Reshaping a nanobody against an archaeal endonuclease

The target is an endonuclease from Archaea, or possibly one domain of it. The site of interest spans several strands and their neighboring helices and loops, and it mixes hydrophobic side chains, accessible backbone and charged residues.

Target sequence: MAFFVYMLRCSDGSLYTGYTSDLRRRLEEHKNGRGSRYVRSRLPVYLVHVEGFTRRKDAMKREREIKKLSRKQKKRLAGS

The binder is a nanobody (VHH) with this starting sequence: EVQLAESGGGLVEPGGSLRLSCAASGRISNIFLLGWGRQAPGKQRELVATIFSGGRTSYVDSVKGRFTISRDNAKNTVYLQMNSLKPEDTAVYYCNAYLIRGRFEVGDSWGQGTQVTVSS

A model of the two together, with the target as the first chain:
């Protein structure tokens, strides 16, 4: 099973970082307003970055790393 | 669509080594993760190693230190170097790719598989 860290660009220009073991399902939840409160209030959103891992702990560590990045650093990830 | 073609499987003695190759072709520009899964008789397929497009690798504990995943971006080929093979590694090994299909859509693709048999 793969684990994913992803970034969404929100309607206000902000970048949301999330983690999931089922990327297809989680993106559908966000798209339909059943995701996090942060994302629900900022629809529409778009997938702009994704990374995959074989272990849950590696994905969780990466999610924490990305959340600590500056807005400029996150934009660089989303644009790369 | 993405096509994945595995090679390099075979019969090897315990403690031996094999190198698997997987060539990716087709609509490969959207691939963000390449990997290897395996399915032993009577078991579910498990993903054992992955390599992210930026080079980061990940392994399950049962193969860590023995298997090495790598890629050659010029050839669009991913490799699995398997050392210190054990009978428990006997399985069909499948190449796997995850790709972005749209703004909200991701998908995956699997190869046809290559048999690895480890027995004395």
């Amino acid at each position: 099973m793969a684990f994913f860290v992803y970034m969404l660009r929100c309607s206000d220009g902000s970048l949301y970082t999330g983690y999931t073991s089922d990327l297809r399902r989680r993106l559908e939840e966000h798209k339909n307003g059943r995701g996090s409160r942060y994302v629900r209030s900022r629809l529409p959103v778009y997938l702009v970055h994704v990374e995959g891992f074989t272990r849950r702990k590696d994905a969780m560590k990466r999610e924490r790393e990305i959340k600590k990045l500056s807005r400029k650093q996150k934009k660089r990830l989303a644009g790369s | 669509e993405v096509q994945l073609a595995e090679s390099g499987g075979g019969l090897v003695e315990p403690g031996g080594s094999l190198r698997l190759s997987c060539a990716a072709s087709g609509r490969i520009s959207n691939i963000f993760l390449l990997g290897w899964g395996r399915q032993a008789p009577g078991k579910q397929r498990e993903l054992v190693a992955t390599i992210f497009s930026g080079g980061r690798t990940s392994y399950v504990d049962s193969v860590k230190g023995r298997f090495t995943i790598s890629r050659d971006n010029a050839k669009n080929t991913v490799y699995l170097q398997m050392n210190s093979l054990k009978p428990e590694d006997t399985a069909v090994y499948y190449c796997n790719a995850y790709l972005i299909r749209g703004r909200f859509e991701v998908g995956d693709s699997w190869g046809q598989g290559t048999q690895v048999t480890v027995s004395s």

Nothing here rests on a binding experiment, as every structure and outcome is predicted. Residues are numbered sequentially along each chain, not by an antibody scheme.

At the start, the binder's CDR1 loop lies against target Phe4, Val50 and Gly52. CDR2 follows the target from Glu51 to Thr54, while CDR3 reaches target Phe4, the stretch from Val45 to Leu47 and the helix from Leu23 to Lys31. Each candidate is made from, and compared with, the best design so far, called the working design.

1. What happens with tryptophan in place of Phe32 in CDR1 and serine in place of Arg103 in CDR3? Predicted affinity falls, and the starting design stays. Phe32 rests against target Phe4 and Val50, while Arg103 lies on target Tyr46 and forms a backbone hydrogen bond with target Leu47. The candidate cannot be placed reliably on the target, and the loss cannot be pinned on either replacement.

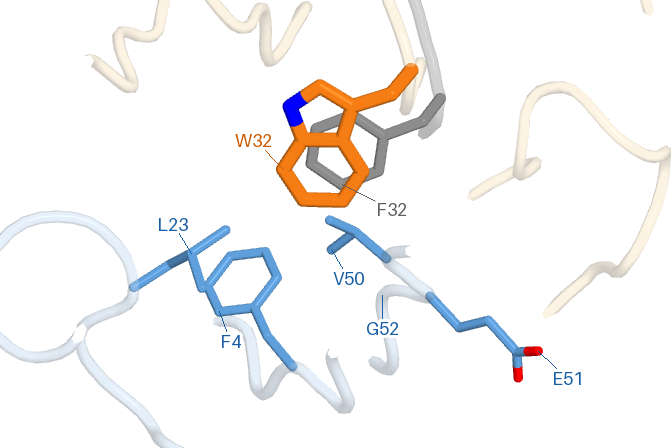
Tryptophan (orange) in place of binder Phe32 (gray), with target residues including Phe4 and Val50 in blue. In every panel, a dashed line is a polar contact in that particular model; the text follows the consensus of the predictions, so the two can differ.

2. How does CDR3 take phenylalanine in place of Tyr98 and threonine in place of Phe104? Predicted binding is stronger, and both enter the working design. Position 98 keeps its ring against target Phe4 while shedding a hydroxyl, which may suit that nonpolar neighbor. Phe104 packs against target Lys31 and Val45, whereas the smaller threonine only grazes that area. The contacts offer no clear explanation, and neither replacement can claim the gain alone.

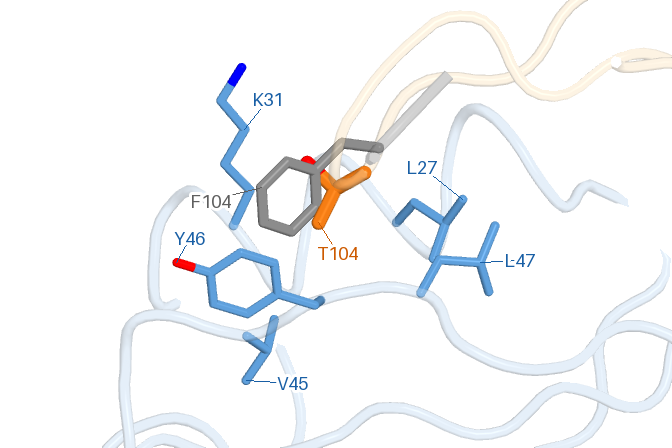
Threonine in place of binder Phe104, beside target Leu27, Lys31 and Val45.

3. What about glycine in place of Arg103? This is a poorer predicted binder and is set aside. With no dependable pose, its contacts are unknown. Glycine has no side chain to lay on target Tyr46, and its flexibility may unsettle the backbone pairing with target Leu47.

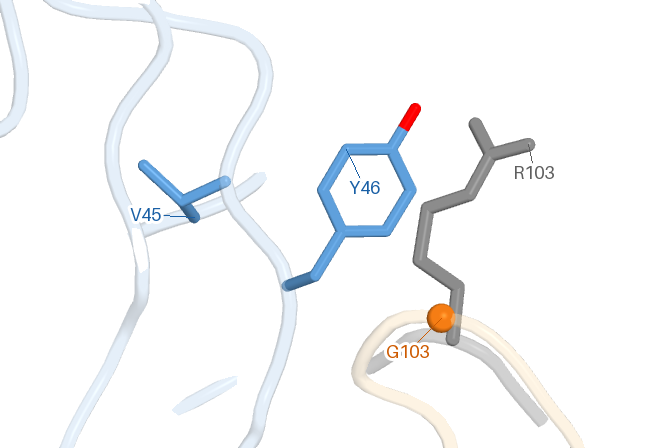
Glycine in place of binder Arg103, near target Val45 and Tyr46.

4. What does lysine in place of Ser58 do in CDR2? Predicted affinity falls sharply, so serine stays. Ser58 hydrogen-bonds to both the backbone and the side chain of target Thr54, and the lysine candidate has no trustworthy pose. A long, charged side chain probably cannot reproduce what a small hydroxyl does at close range.

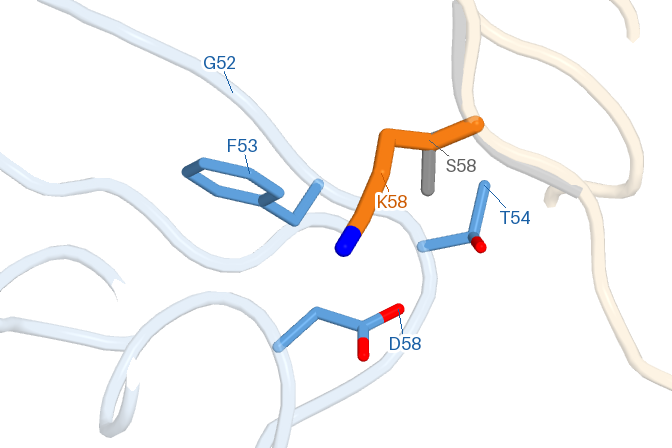
Lysine in place of binder Ser58, laid onto the earlier pose near target Phe53, Thr54 and Asp58.

5. How does proline in place of Arg103 fare? Predicted binding is about the same, and the working design keeps arginine. Proline preserves the packing on target Tyr46 and the backbone bond to target Leu47, although binder Val106 loses its hydrogen bond to target Arg24. Taken with the glycine result, this suggests that position 103 needs some packing or backbone restraint more than a positive charge.

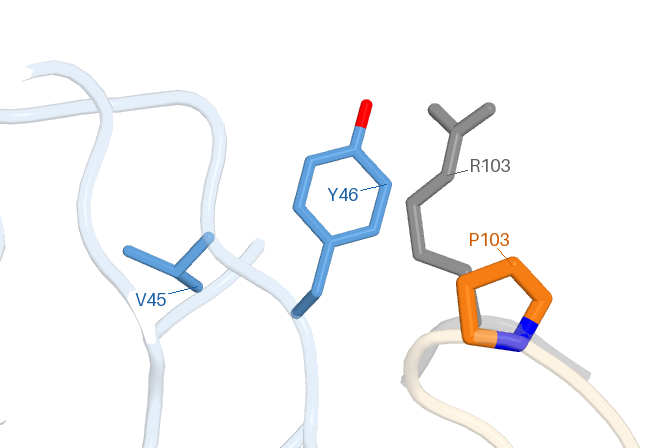
Proline in place of binder Arg103, with target Val45 and Tyr46.

6. What follows from isoleucine in place of Phe98? Predicted binding is much weaker, and phenylalanine is retained. Its ring sits against target Phe4, while the isoleucine candidate finds no reliable placement. Tyrosine and phenylalanine both make this contact, so a flat ring seems to supply something that a branched hydrophobic side chain cannot.

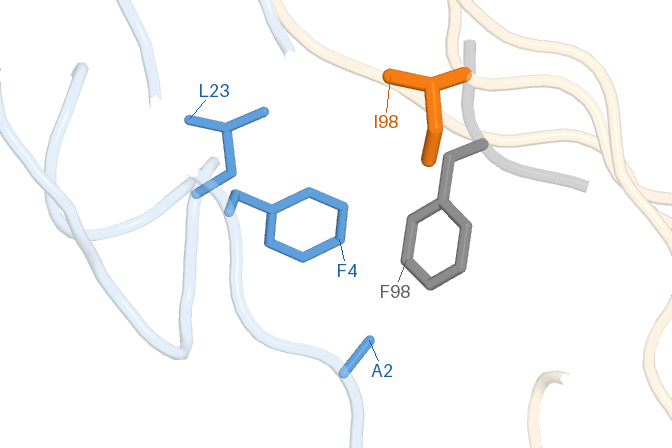
Isoleucine in place of binder Phe98, near target Ala2, Phe4 and Leu23.

7. What comes of threonine in place of Leu33 in CDR1? Predicted affinity rises, and Thr33 is carried forward. Leucine simply rests against target Gly52, whereas threonine also hydrogen-bonds to its backbone. Nearby, binder Thr50 gains a bond to the same backbone, and binder Ser58 gains a bond to target Asp58 and contact with target Phe53. Glycine leaves its backbone accessible, so a small polar partner plausibly makes better use of this spot.

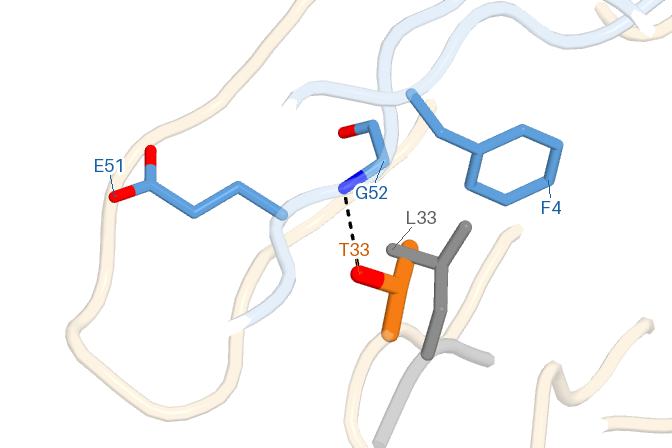
Threonine in place of binder Leu33, beside target Phe4, Glu51 and Gly52.

8. How does CDR2 respond to threonine in place of Phe52 and isoleucine in place of Arg56? The candidate is a far poorer predicted binder and is dropped. In the working design, Phe52 touches target His49 and Glu51, while Arg56 forms a salt bridge with target Glu51 and lies along target Phe53 and Arg62. No credible pose emerges, and this pair alone cannot show which replacement is responsible.

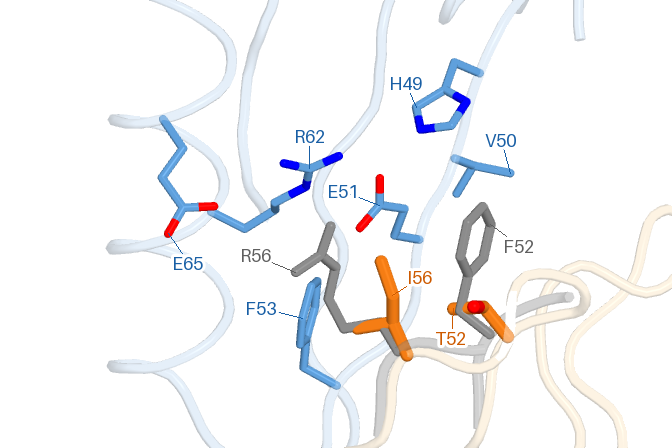
Threonine in place of binder Phe52 and isoleucine in place of Arg56, laid onto the earlier pose near target His49, Glu51 and Arg62.

9. And isoleucine in place of Arg56 by itself? Predicted affinity again falls steeply, with no reliable pose, so arginine remains. This replacement is enough for a large loss in the present design. A likely reason is that isoleucine cannot form the salt bridge to target Glu51.

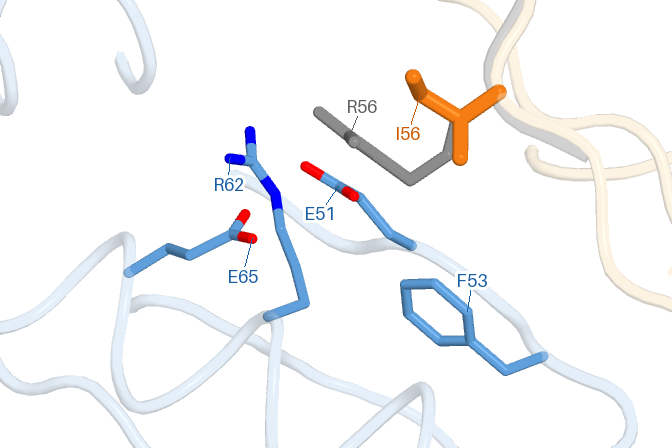
Isoleucine in place of binder Arg56, laid onto the earlier pose near target Glu51, Phe53 and Arg62.

10. What is the effect of leucine in place of Thr104? Predicted affinity is essentially unchanged, and threonine stays. Leucine packs against target Lys31, Val45 and Leu47, which threonine only brushes, and binder Arg103 gains a hydrogen bond to the backbone of target Val45. Fuller contact does not always make a better predicted binder.

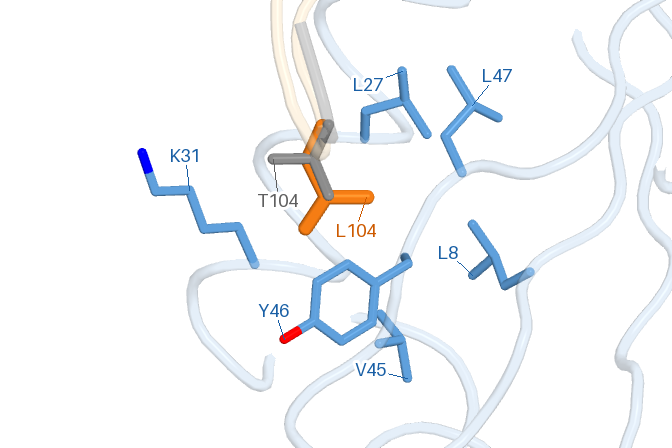
Leucine in place of binder Thr104, among target Leu27, Lys31, Val45 and Leu47.

11. What if leucine in place of Thr104 comes with threonine in place of Phe52? Predicted binding is much stronger, and both join the working design. Leucine packs as in the previous candidate, and Thr52 keeps contact with target Glu51 but not His49. Binder Arg56 leaves target Phe53 and moves its salt bridge from target Glu51 to Glu65. Since leucine alone changes little, Thr52 makes the difference, at least alongside Leu104. The smaller residue may let CDR2 settle differently, though the contacts do not explain so large a gain.

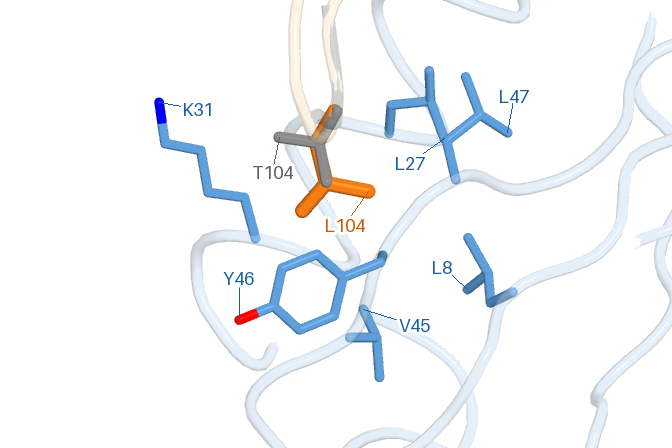
Leucine in place of binder Thr104, with target Leu8, Lys31, Val45 and Leu47.

12. How does proline in place of Arg103 behave in this new setting? Predicted affinity holds about level, and the working design is unchanged. The contact with target Tyr46 and the backbone pairing with target Leu47 persist. Arginine's bond to the backbone of target Val45 disappears, as does the packing of binder Leu104 on target Leu47, at no evident net cost.

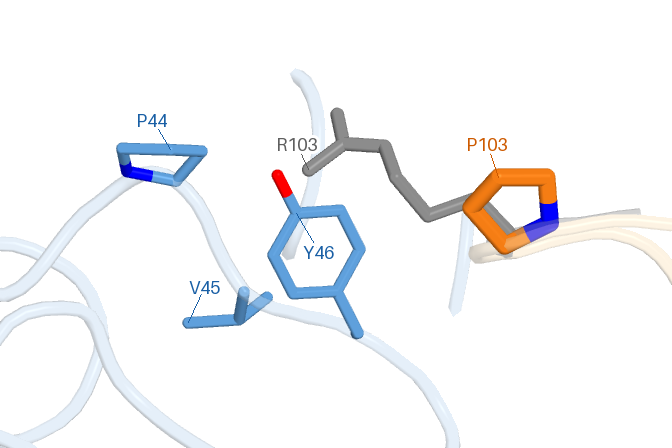
Proline in place of binder Arg103, near target Pro44, Val45 and Tyr46.

13. What about proline in place of Arg103 together with aspartate in place of Glu105? Predicted binding is much the same, and neither is adopted. Glu105 only skims target Leu27 and Leu47, and the shorter aspartate skims just Leu27. Proline keeps its usual contacts. Neither acid engages the target firmly here, which may be why the exchange matters so little.

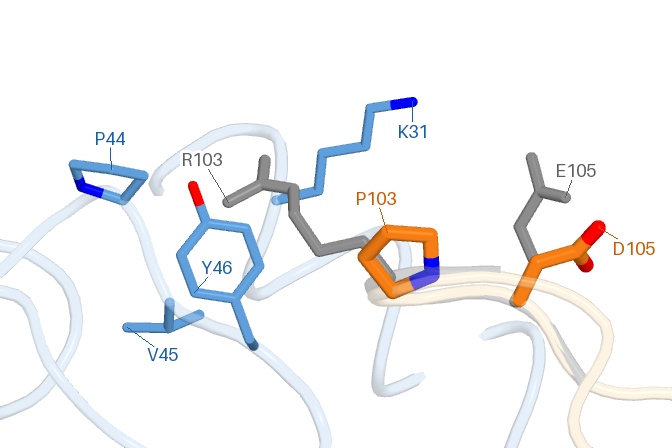
Proline in place of binder Arg103 and aspartate in place of Glu105, with target Lys31, Val45 and Tyr46.

14. What results from combining isoleucine in place of Arg56, phenylalanine in place of Ile100, proline in place of Arg103 and aspartate in place of Glu105? This is a better predicted binder, and all four are carried forward. Ile56 packs on target Phe53 and Arg62, giving up the salt bridge to target Glu65 but removing a positive charge beside Arg62. Phe100 covers target Leu47 and Val50 as isoleucine does, Pro103 keeps the backbone pairing, and Asp105 now forms a salt bridge with target Arg24. No single replacement can take the credit. Ile56 may be tolerated now because Arg56 no longer bridges to target Glu51 after candidate 11.

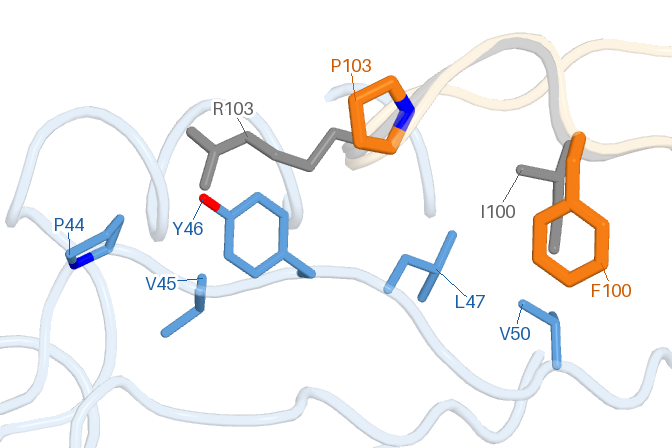
Phenylalanine in place of binder Ile100 and proline in place of Arg103, beside target Tyr46, Leu47 and Val50.

15. How does the binder fare with tyrosine in place of Phe32, histidine in place of Phe98, isoleucine in place of Leu104 and alanine in place of Gly107? Predicted affinity falls, and none is kept. Tyr32 preserves the contacts of phenylalanine, but His98 retains target Phe4 without Ala2, and Ile104 loses target Tyr46 and Leu47. Ala107 lacks even glycine's faint contact with target Arg24. Thinner packing along CDR3 is a plausible cause, though the effects cannot be separated.

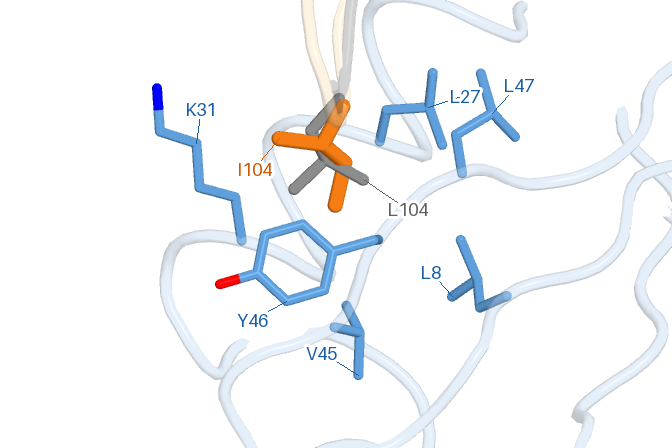
Isoleucine in place of binder Leu104, among target Leu27, Lys31, Val45, Tyr46 and Leu47.

16. What does asparagine in place of Val106 do in CDR3? Predicted binding is weaker, so valine stays. The backbone hydrogen bond to target Arg24 and the contact with target Leu23 survive, but packing on target Leu27 is lost. A polar amide is probably a poor match for these helix leucines.

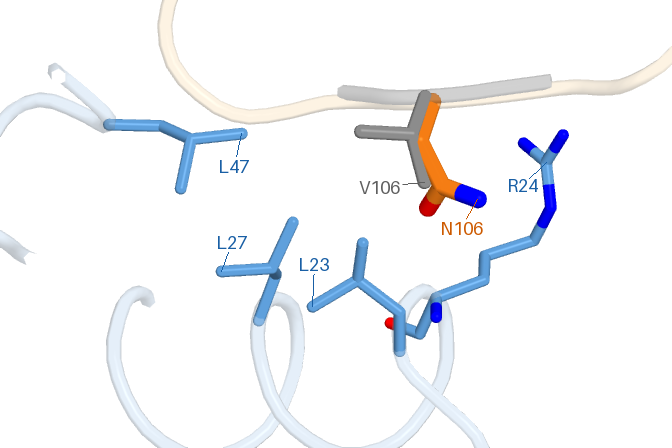
Asparagine in place of binder Val106, near target Leu23, Arg24 and Leu27.

17. What happens with tyrosine in place of Ser58? The result is a far poorer predicted binder, and serine is kept. Tyrosine still touches target Phe53 and bonds to target Asp58, but it loses serine's packing and hydrogen bonds with target Thr54. The binder shifts, and its framework Leu47 comes away from target Ala2 and Thr54. As with lysine, the side chain appears too large for this close approach.

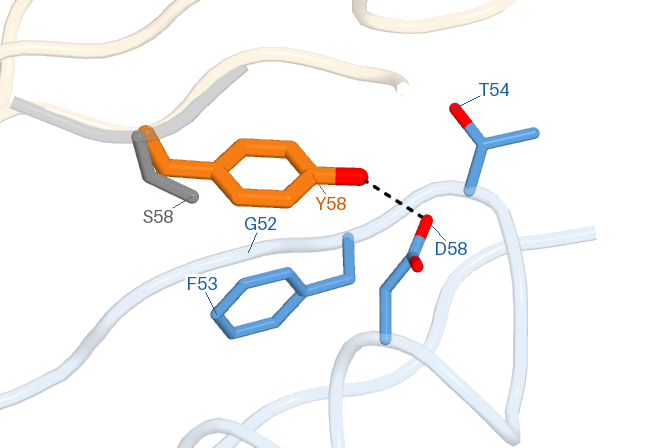
Tyrosine in place of binder Ser58, with the old binder laid onto the new pose near target Phe53, Thr54 and Asp58.

18. What about methionine in place of Ile56, glycine in place of Ser58, arginine in place of Pro103 and lysine in place of Leu104? Predicted affinity falls a long way, and the working design stands. Without a dependable pose, the cause is uncertain. Glycine removes the hydroxyl that engages target Thr54 and Asp58, and lysine would bring a positive charge to a largely hydrophobic patch beside target Lys31. Either could contribute.

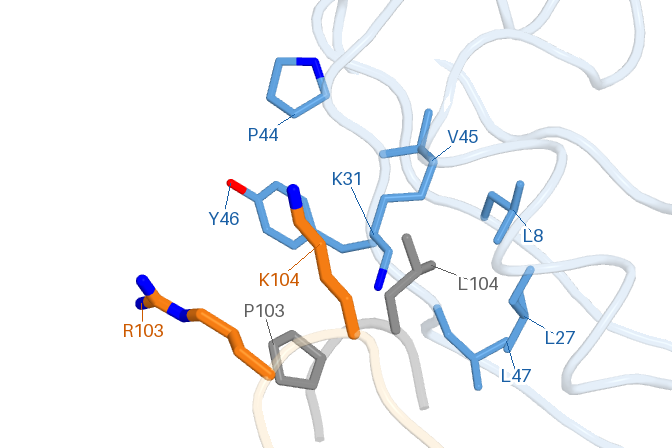
Arginine in place of binder Pro103 and lysine in place of Leu104, with target Lys31, Val45 and Tyr46.

19. What follows from leucine in place of Phe32 and valine in place of Thr52? Predicted binding is far weaker, and both are discarded. Leu32 reaches target Val50 but no longer Phe4. Val52 still touches target Glu51, though without a hydroxyl, and binder Thr50 and Ser58 stop packing on target Thr54. The lost aromatic contact, the less polar residue beside glutamate, or both may be responsible.

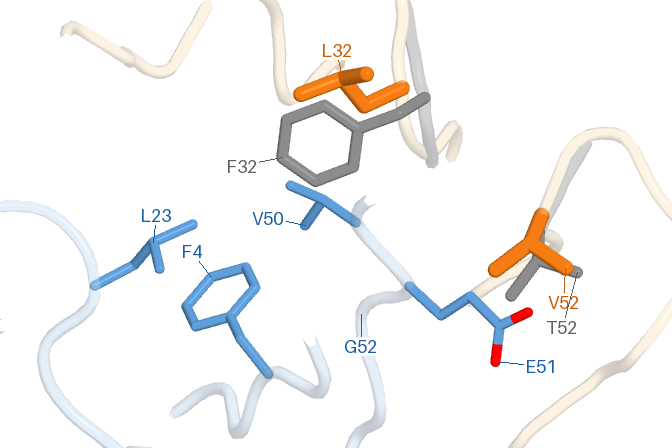
Leucine in place of binder Phe32 and valine in place of Thr52, near target Phe4, Val50 and Glu51.

The best design overall is candidate 14, a far better predicted binder than the start, with a confidently modelled interface. It differs from the start by carrying Thr33, Thr52, Ile56, Phe98, Phe100, Pro103, Leu104 and Asp105.

Final sequence: EVQLAESGGGLVEPGGSLRLSCAASGRISNIFTLGWGRQAPGKQRELVATITSGGITSYVDSVKGRFTISRDNAKNTVYLQMNSLKPEDTAVYYCNAFLFRGPLDVGDSWGQGTQVTVSS

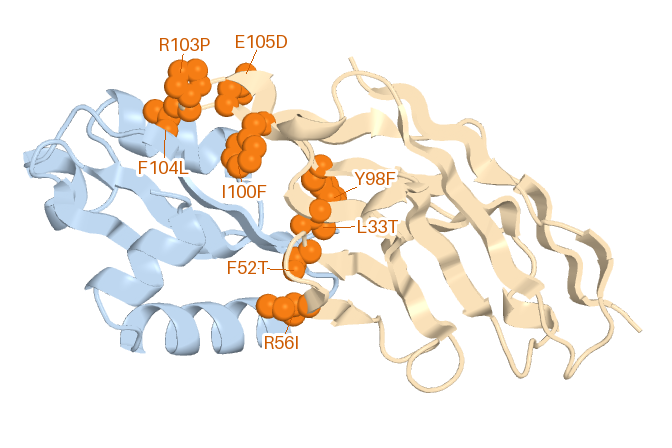
The whole final complex, with the target in pale blue, the binder in pale orange and the side chains that differ from the start as orange spheres.

Against the target stretch from Glu51 to Thr54, the predictions favor small hydroxyl-bearing side chains on the binder. Thr33 and Thr50 bond to the backbone of target Gly52, Thr52 sits beside target Glu51, and Ser58 bonds to target Thr54 and Asp58. Binder Leu47, Tyr59 and Asp61 support this region, the last through a salt bridge with target Arg55. Against target Phe4, the favored partners are phenylalanine rings at binder positions 32 and 98.

Along the rest of CDR3, the predictions favor hydrophobic packing combined with backbone hydrogen bonds. Binder Phe100 and Leu104 cover the surface around target Leu47, Val106 meets the helix leucines, and Asp105 can pair with target Arg24. Either arginine or proline serves at binder position 103.

On the binder, the predictions argue against bulky residues at 58, isoleucine at 98, glycine at 103 and asparagine at 106. Position 56 depends on its setting: isoleucine is costly where arginine bridges to target Glu51, yet it belongs to the best design, so a replacement is best judged together with the residues around it.